Mutating a minibinder against a Cellulophaga nuclease superfamily protein

The target was a PD-(D/E)XK nuclease superfamily protein from Cellulophaga.

Target sequence: MKLPSFFIDDSDSMKYEETIDFFMSWTIRCADSKYLNGSNKTYDRSRLILSKLLHFENAEGLLFSDIKVWKQFENIDLWVELKVNDQDYALIIENKMYSKIHSNQLGRYQKIAEEHYKNDPSRIIIYVLLRPDYELEKQDRPLVILTAFNAVNLEELADCLEEKRTGHDLFDEFWFNWTLDSKEKREKKI

Starting minibinder: MTLLELADLFSPSSLEETEEQARLIERLARRRIREIKADGSLSSIERHAALQELEQDGKKALERLFSKGGSIDDMIAWYERNSQ

Backbone model:
Amino acid sequence: MKLPSFFIDDSDSMKYEETIDFFMSWTIRCADSKYLNGSNKTYDRSRLILSKLLHFENAEGLLFSDIKVWKQFENIDLWVELKVNDQDYALIIENKMYSKIHSNQLGRYQKIAEEHYKNDPSRIIIYVLLRPDYELEKQDRPLVILTAFNAVNLEELADCLEEKRTGHDLFDEFWFNWTLDSKEKREKKI
Amino acid sequence: MTLLELADLFSPSSLEETEEQARLIERLARRRIREIKADGSLSSIERHAALQELEQDGKKALERLFSKGGSIDDMIAWYERNSQ
Repeated sequence: MKLPSFFIDDSDSMKYEETIDFFMSWTIRCADSKYLNGSNKTYDRSRLILSKLLHFENAEGLLFSDIKVWKQFENIDLWVELKVNDQDYALIIENKMYSKIHSNQLGRYQKIAEEHYKNDPSRIIIYVLLRPDYELEKQDRPLVILTAFNAVNLEELADCLEEKRTGHDLFDEFWFNWTLDSKEKREKKI
Repeated sequence: MTLLELADLFSPSSLEETEEQARLIERLARRRIREIKADGSLSSIERHAALQELEQDGKKALERLFSKGGSIDDMIAWYERNSQ
């Protein structure tokens, strides 16, 4: 018999955006090529998550290095700098689990990032709006089309892992147990 | 020529004309996507960057076009009908 879930309790509250930001930051940092080890399953799975966040079709042939992550930099939930096959990238993530999106907020964040990198024009900036499930991500699509942001949800991120657990209790608790609850809710609504 | 530059050349006089020109922009975007994906001289990163740039170009072109001959709501409705 297993101990109870770390994240899932009997609360109706969905106020854990900060906790999600911690795990997203950690997962992204686990994808750094300095952790390349032929048997590190957490590294392997984290690369799939990061590839999806960057809007690549898959992780094949991609090497992520020099990963730096800031939480709440310039009031943006996650600000990531990295190299992808020696090309400089930035990944700007706004985490809106259950909060409403304000119409001009995403445009402001784009302007902040563009100003920050005005003297680094070769850097590729990817913008992500992160939602908990398909339903909330679908509701945002009309707004997102007016911005540089790509809408992504935790269910589709977890789906790219193909249920291949890592054996790392913390990673597996977040990505598989957390997302099982979110995925179950989505399937009940279909 | 970018899709935005093309949209700037159009002068639609009705929503119907605006939507016809949006379909032209969409067909050109789809052709350019196919060309980028088929271009064996592009690295994985170069292809990714080109597709991202084209997607943003297309979004800007549609916004510009519908600002001339319609509304933002018209653009969203058109996009939802034609992105399936």

All structures and effects on binding here were computed predictions, not measurements.

The first mutant was Ile45Val+Ile76Thr, and it was predicted to bind more loosely than the starting design. In binder helix 3, Ile45 had rested against target Phe56, Val84, Gln87 and Tyr89, while Ile76 in helix 4 had met target Pro142. Both mutations removed nonpolar surface, but the mutant could not be placed reliably on the target, and their effects could not be separated.

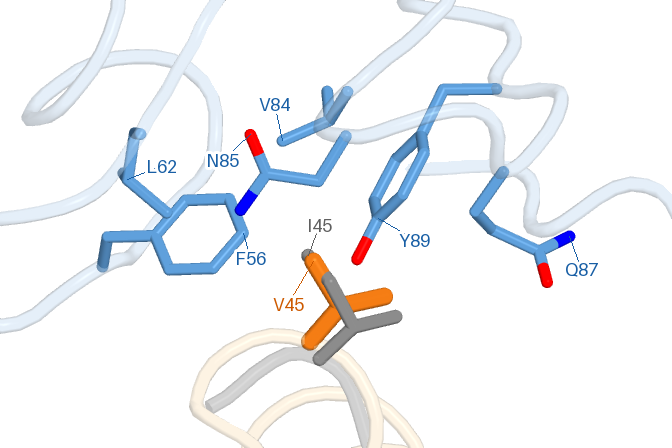
Ile45Val, with the old side chain in gray, the new one in orange and target residues including Phe56, Val84, Gln87 and Tyr89 in blue. Each close-up shows one of several predicted models, with close polar atoms joined by dashes; only those that persist from model to model count as bonds in the text.

The Gln52Arg mutant's predicted grip was tighter than before, and it became the current lead. Arginine kept the glutamine's packing from helix 3 against target His55 and Ile126 and added a hydrogen bond to the His55 backbone. Its longer reach probably brought a donor within range of the carbonyl.

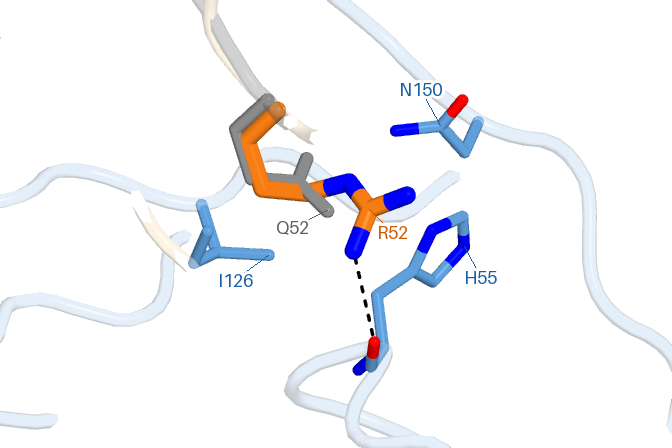
Gln52Arg beside target His55, Ile126 and Asn150.

Mutant Glu55Gln showed diminished binding in the prediction. Glu55, in binder helix 3, had only grazed target His55 and Asn150, and the mutant had no dependable pose. Losing the negative charge may have mattered, but such light contacts did not explain the result.

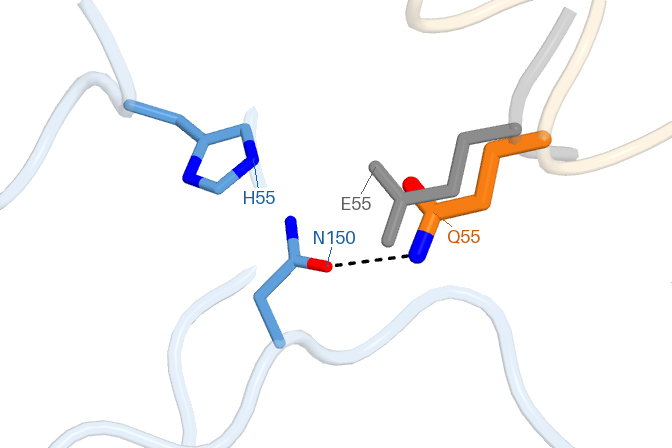
Glu55Gln beside target His55 and Asn150.

Predicted binding after His48Ile was greatly reduced. From helix 3, the histidine had hydrogen-bonded to target Tyr89 and the Leu54 backbone while lying against Phe56, Tyr89 and Ile126. An isoleucine side chain cannot form those bonds, a plausible reason why no convincing complex emerged.

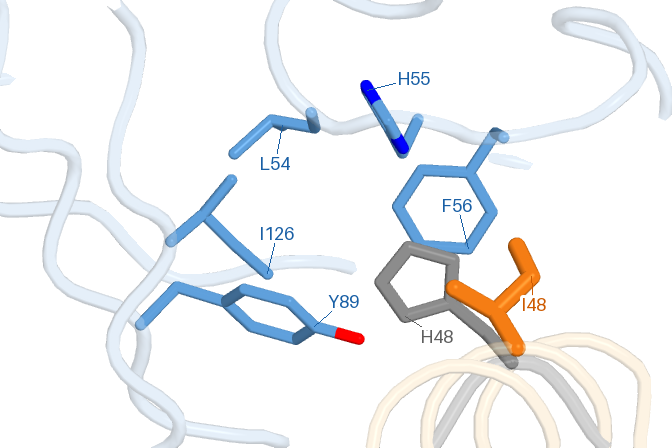
His48Ile, overlaid on the earlier pose, with target Leu54, Phe56, Tyr89 and Ile126.

Arg52Ala led to a large loss of predicted affinity. The mutant's placement was uncertain, but a methyl group was presumably too small to replace the arginine's packing against target His55 and Ile126, and it offered no donor to the His55 backbone.

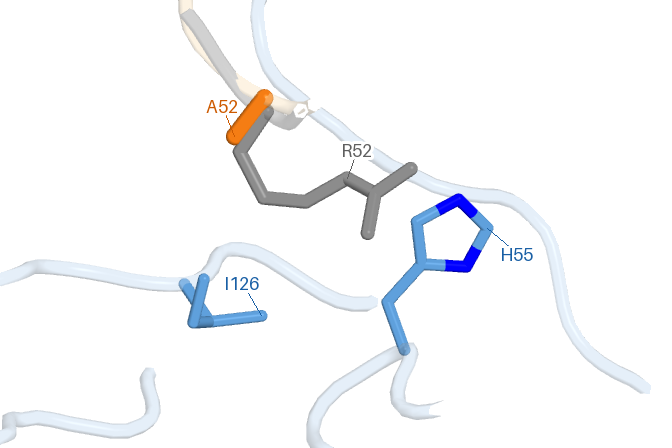
Arg52Ala beside target His55 and Ile126.

The modelled grip of the Lys37Ile mutant loosened sharply. Lys37, in binder helix 2, had formed a salt bridge with target Glu57. Isoleucine had no charge to offer that loop carboxylate, and no trustworthy pose was found.

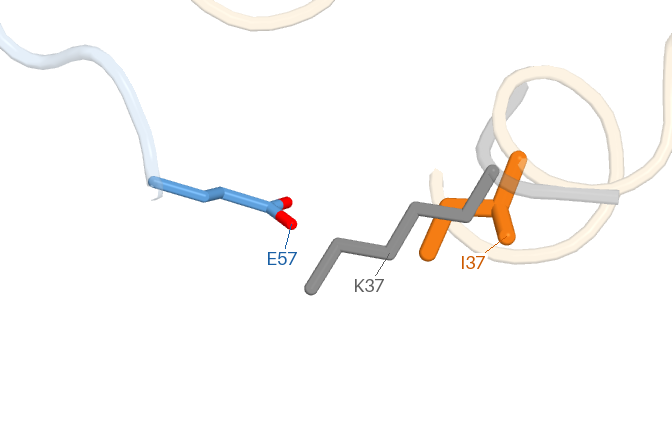
Lys37Ile, overlaid on the earlier pose, with target Glu57.

Next came Ser44Lys, predicted to bind more tightly than the current lead, which it replaced. The serine, at the start of helix 3, had only brushed target Phe56 and Leu62. Lysine packed against both and hydrogen-bonded to target Asn58 and the backbones of Asn58 and Glu60. A long carbon chain tipped with a donor seemed to suit this loop's mix of nonpolar side chains and accessible carbonyls.

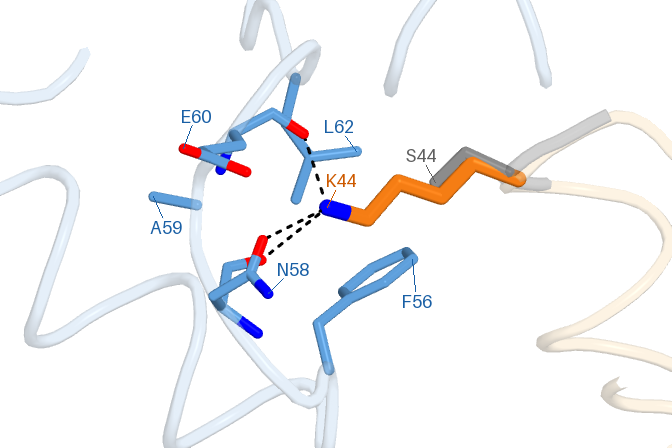
Ser44Lys beside target Phe56, Asn58, Glu60 and Leu62.

The Ile76Thr mutant's computed grip was about as tight as before, and the mutation was not kept. Threonine still met target Pro142 but lost Ile145, while binder Gln56 gained a hydrogen bond to the backbone of target Ala148. This tolerance pointed to Ile45Val as the likelier cause of the first mutant's loss, although the background had since changed.

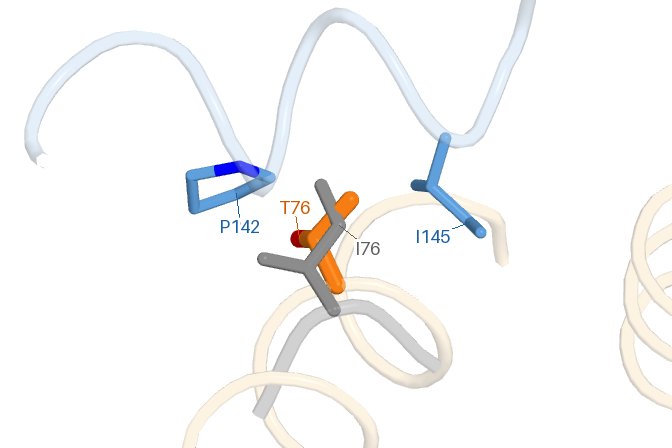
Ile76Thr beside target Pro142 and Ile145.

In mutant Lys44Ser+Gly58Glu, predicted binding was diminished. Returning to serine gave up the hydrogen bonds to target Asn58 and Glu60 and most of the contact with Phe56 and Leu62. Binder position 58, in helix 3, made no lasting target contact with either residue, so the reversion was the likelier cause.

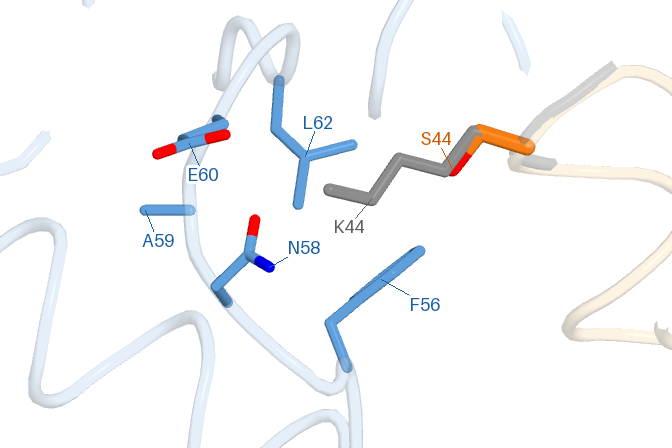
Lys44Ser beside target Phe56, Asn58, Glu60 and Leu62.

Binding after His48Tyr was predicted to be much weaker, and the mutant's position on the target was unresolved. Tyrosine offered a ring and a polar group, but was probably too long to reproduce the histidine's bonds to target Tyr89 and the Leu54 backbone. Together with His48Ile, this suggested a need for precise shape as well as polarity.

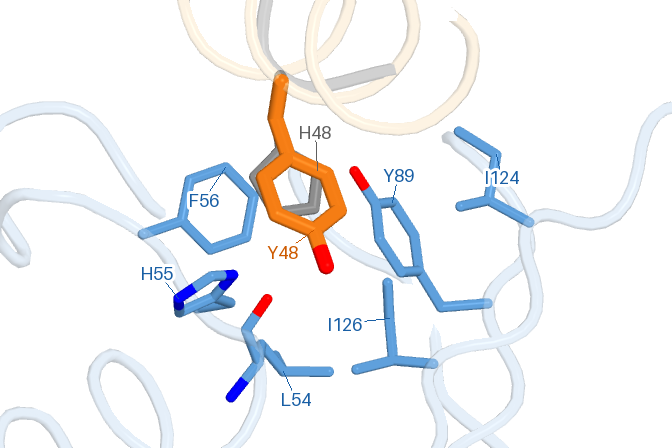
His48Tyr, overlaid on the earlier pose, with target Leu54, Phe56, Tyr89 and Ile126.

Lys59Arg+Glu80Arg gave a loss of predicted affinity. Lys59, in binder helix 3, had hydrogen-bonded to the backbones of target Val144, Thr147 and Phe149. Arginine bonded instead to those of Thr147 and Ala148, packing against both as well as Ile145. In helix 4, the charge reversal traded a salt bridge with target Arg141 for contact with Pro142. Binder Ile45 and Gln56 also lost touch with target Asn85 and Ala148, respectively. Either mutation could have been responsible.

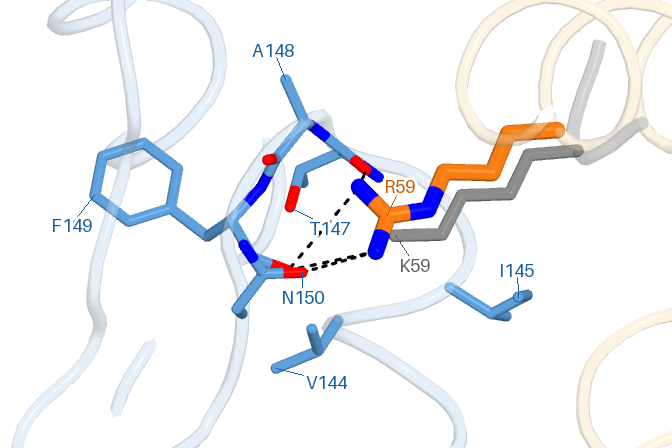
Lys59Arg beside target Val144, Ile145, Thr147, Ala148 and Phe149.

The predicted grip of the Lys37Met mutant loosened greatly, leaving no reliable pose. Methionine is flexible and unbranched like lysine, yet it fared poorly, as isoleucine had. The positive charge facing target Glu57 therefore appeared to be what mattered.

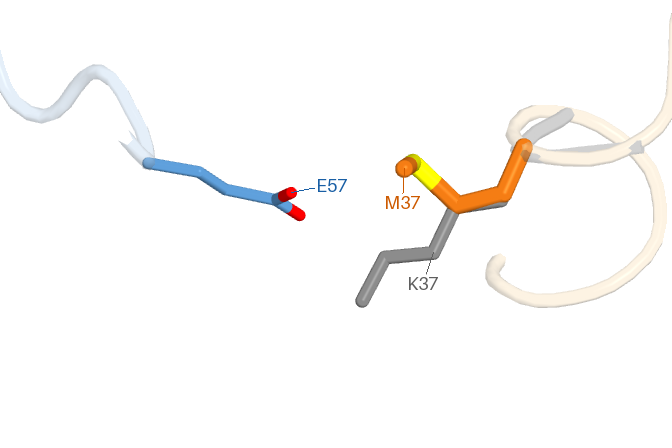
Lys37Met, overlaid on the earlier pose, with target Glu57.

The next mutant was Lys44Ser+Ile76Leu, modelled as a looser binder than the current lead. Serine again lost the bonds to target Asn58 and Glu60, and leucine kept target Pro142 but not Ile145. Binder Ile45 also parted from target Asn85, and binder His48 from target Ile126. The reversion could have sufficed, so the leucine's effect remained unclear.

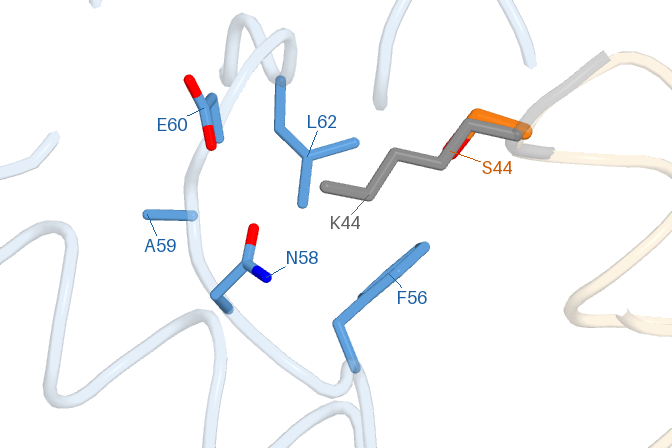
Lys44Ser with target Phe56, Asn58, Glu60 and Leu62.

The Lys44Gln+Gln56Trp mutant's predicted grip was far tighter than before, and it became the current lead. Gln44 kept contact with target Leu62 and the bond to the Glu60 backbone, but let go of Phe56 and Asn58. In binder helix 3, Gln56 had met only target Ala148, whereas tryptophan spread across Gln110, Leu146, Thr147 and Ala148. Binder His48 lost contact with target Ile126. Surface buried by the broad indole ring was a plausible source of the gain, but neither mutation was tried alone.

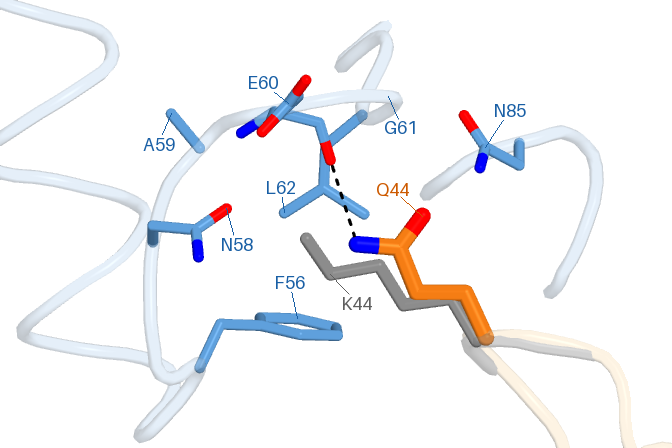
Lys44Gln beside target Phe56, Asn58, Glu60 and Leu62.

Mutant His48Gln+Glu55Arg showed greatly diminished binding in the prediction. Gln48 kept the bond to the target Leu54 backbone and lay against His55 and Phe56, but lost Tyr89. Arg55 hydrogen-bonded to target Asn150, as Glu55 did in the current lead. The binder shifted, its Gln44 gaining loop contacts while its Lys37 lost the salt bridge to target Glu57 and its Ile45 left target Val84 and Asn85. The missing ring, the reversed charge or both may have displaced it.

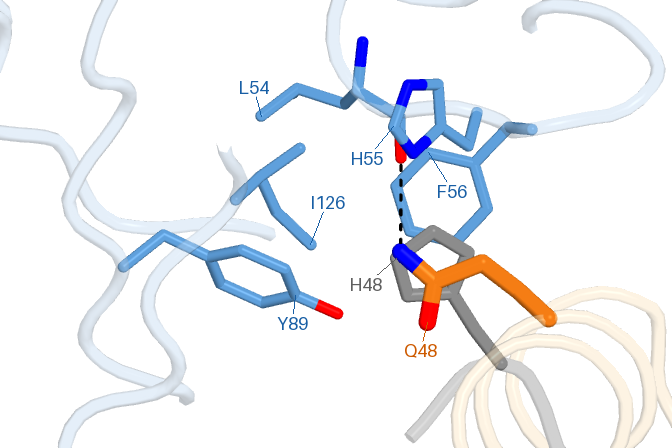
His48Gln beside target Leu54, His55, Phe56 and Tyr89.

Computed binding after Gln44Ser+Arg52Tyr was reduced. Serine lost target Glu60 and Leu62 and merely skimmed Asn85, which binder Ile45 no longer met. Tyrosine still lay against target His55 and Ile126, but exchanged the His55 backbone bond for bonds to the backbones of Tyr127 and Ala148. Since serine had already compared poorly at position 44, the tyrosine was not necessarily harmful.

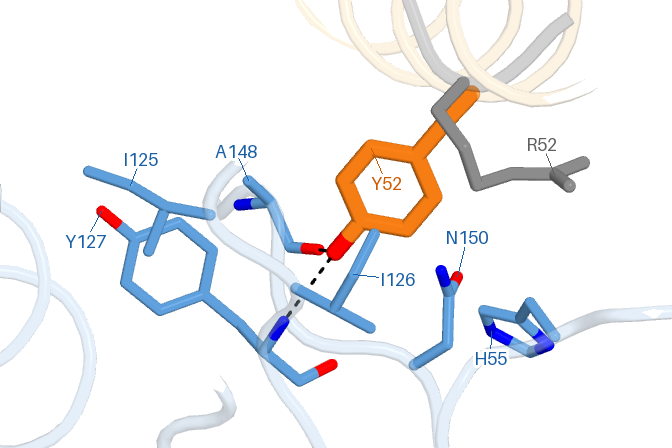
Arg52Tyr beside target His55, Ile126, Tyr127 and Ala148.

Glu55Ser brought a large loss of predicted affinity. Serine lost the hydrogen bond to target Asn150 and only grazed Val144, Ile145 and Ala148. The binder moved, separating its Arg52 from target His55 and its Met75 from target Leu146. Glutamate may have helped hold helix 3 in register, and the earlier loss with glutamine suggested a role for charge as well as length.

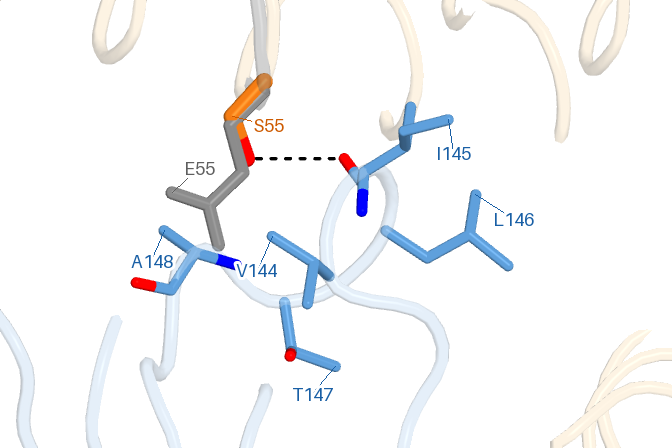
Glu55Ser, with the earlier binder overlaid on the new pose, beside target Val144, Ile145 and Ala148.

The best design overall carried Ser44Gln+Gln52Arg+Gln56Trp. It was predicted to bind far better than the starting design, with a confidently modelled interface.

Final sequence: MTLLELADLFSPSSLEETEEQARLIERLARRRIREIKADGSLSQIERHAALRELEWDGKKALERLFSKGGSIDDMIAWYERNSQ

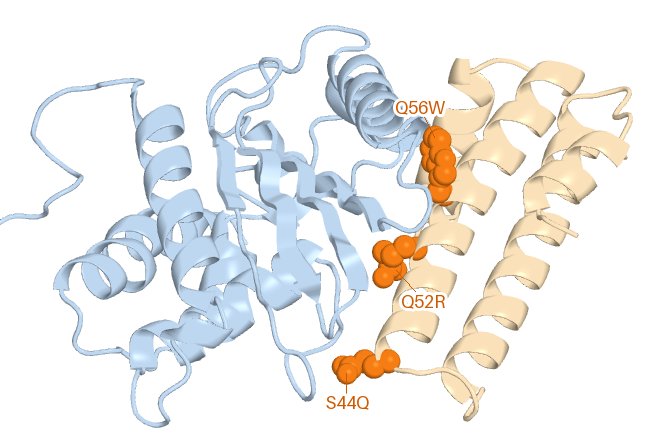
The final complex, with the target in pale blue, the binder in pale orange and the side chains of Ser44Gln+Gln52Arg+Gln56Trp as orange spheres.

The predictions favored an interface carried by binder helix 3. Near its start, they preferred a long hydrogen-bond donor, glutamine or lysine, at position 44 for the target loop around Glu60, probably isoleucine at 45 for the patch around target Phe56, and histidine at 48 to bridge target Leu54 and Tyr89. Further along, they favored arginine at 52 for the target His55 backbone, glutamate at 55 facing target Asn150 and, alongside Gln44, tryptophan at 56 over target Leu146 to Ala148. Binder Lys59 supplied further backbone hydrogen bonds, and Glu63 rested against target Leu146.

Outside that helix, the predictions called for a positive charge at binder position 37, opposite target Glu57. Binder Ile72, Met75, Ile76 and Tyr79 covered the nonpolar target residues Pro142, Ile145 and Leu146, with threonine tolerated at 76. The changes they most clearly disfavored were neutralizing Lys37, replacing His48 or Glu55, and placing short side chains at 44 or 52.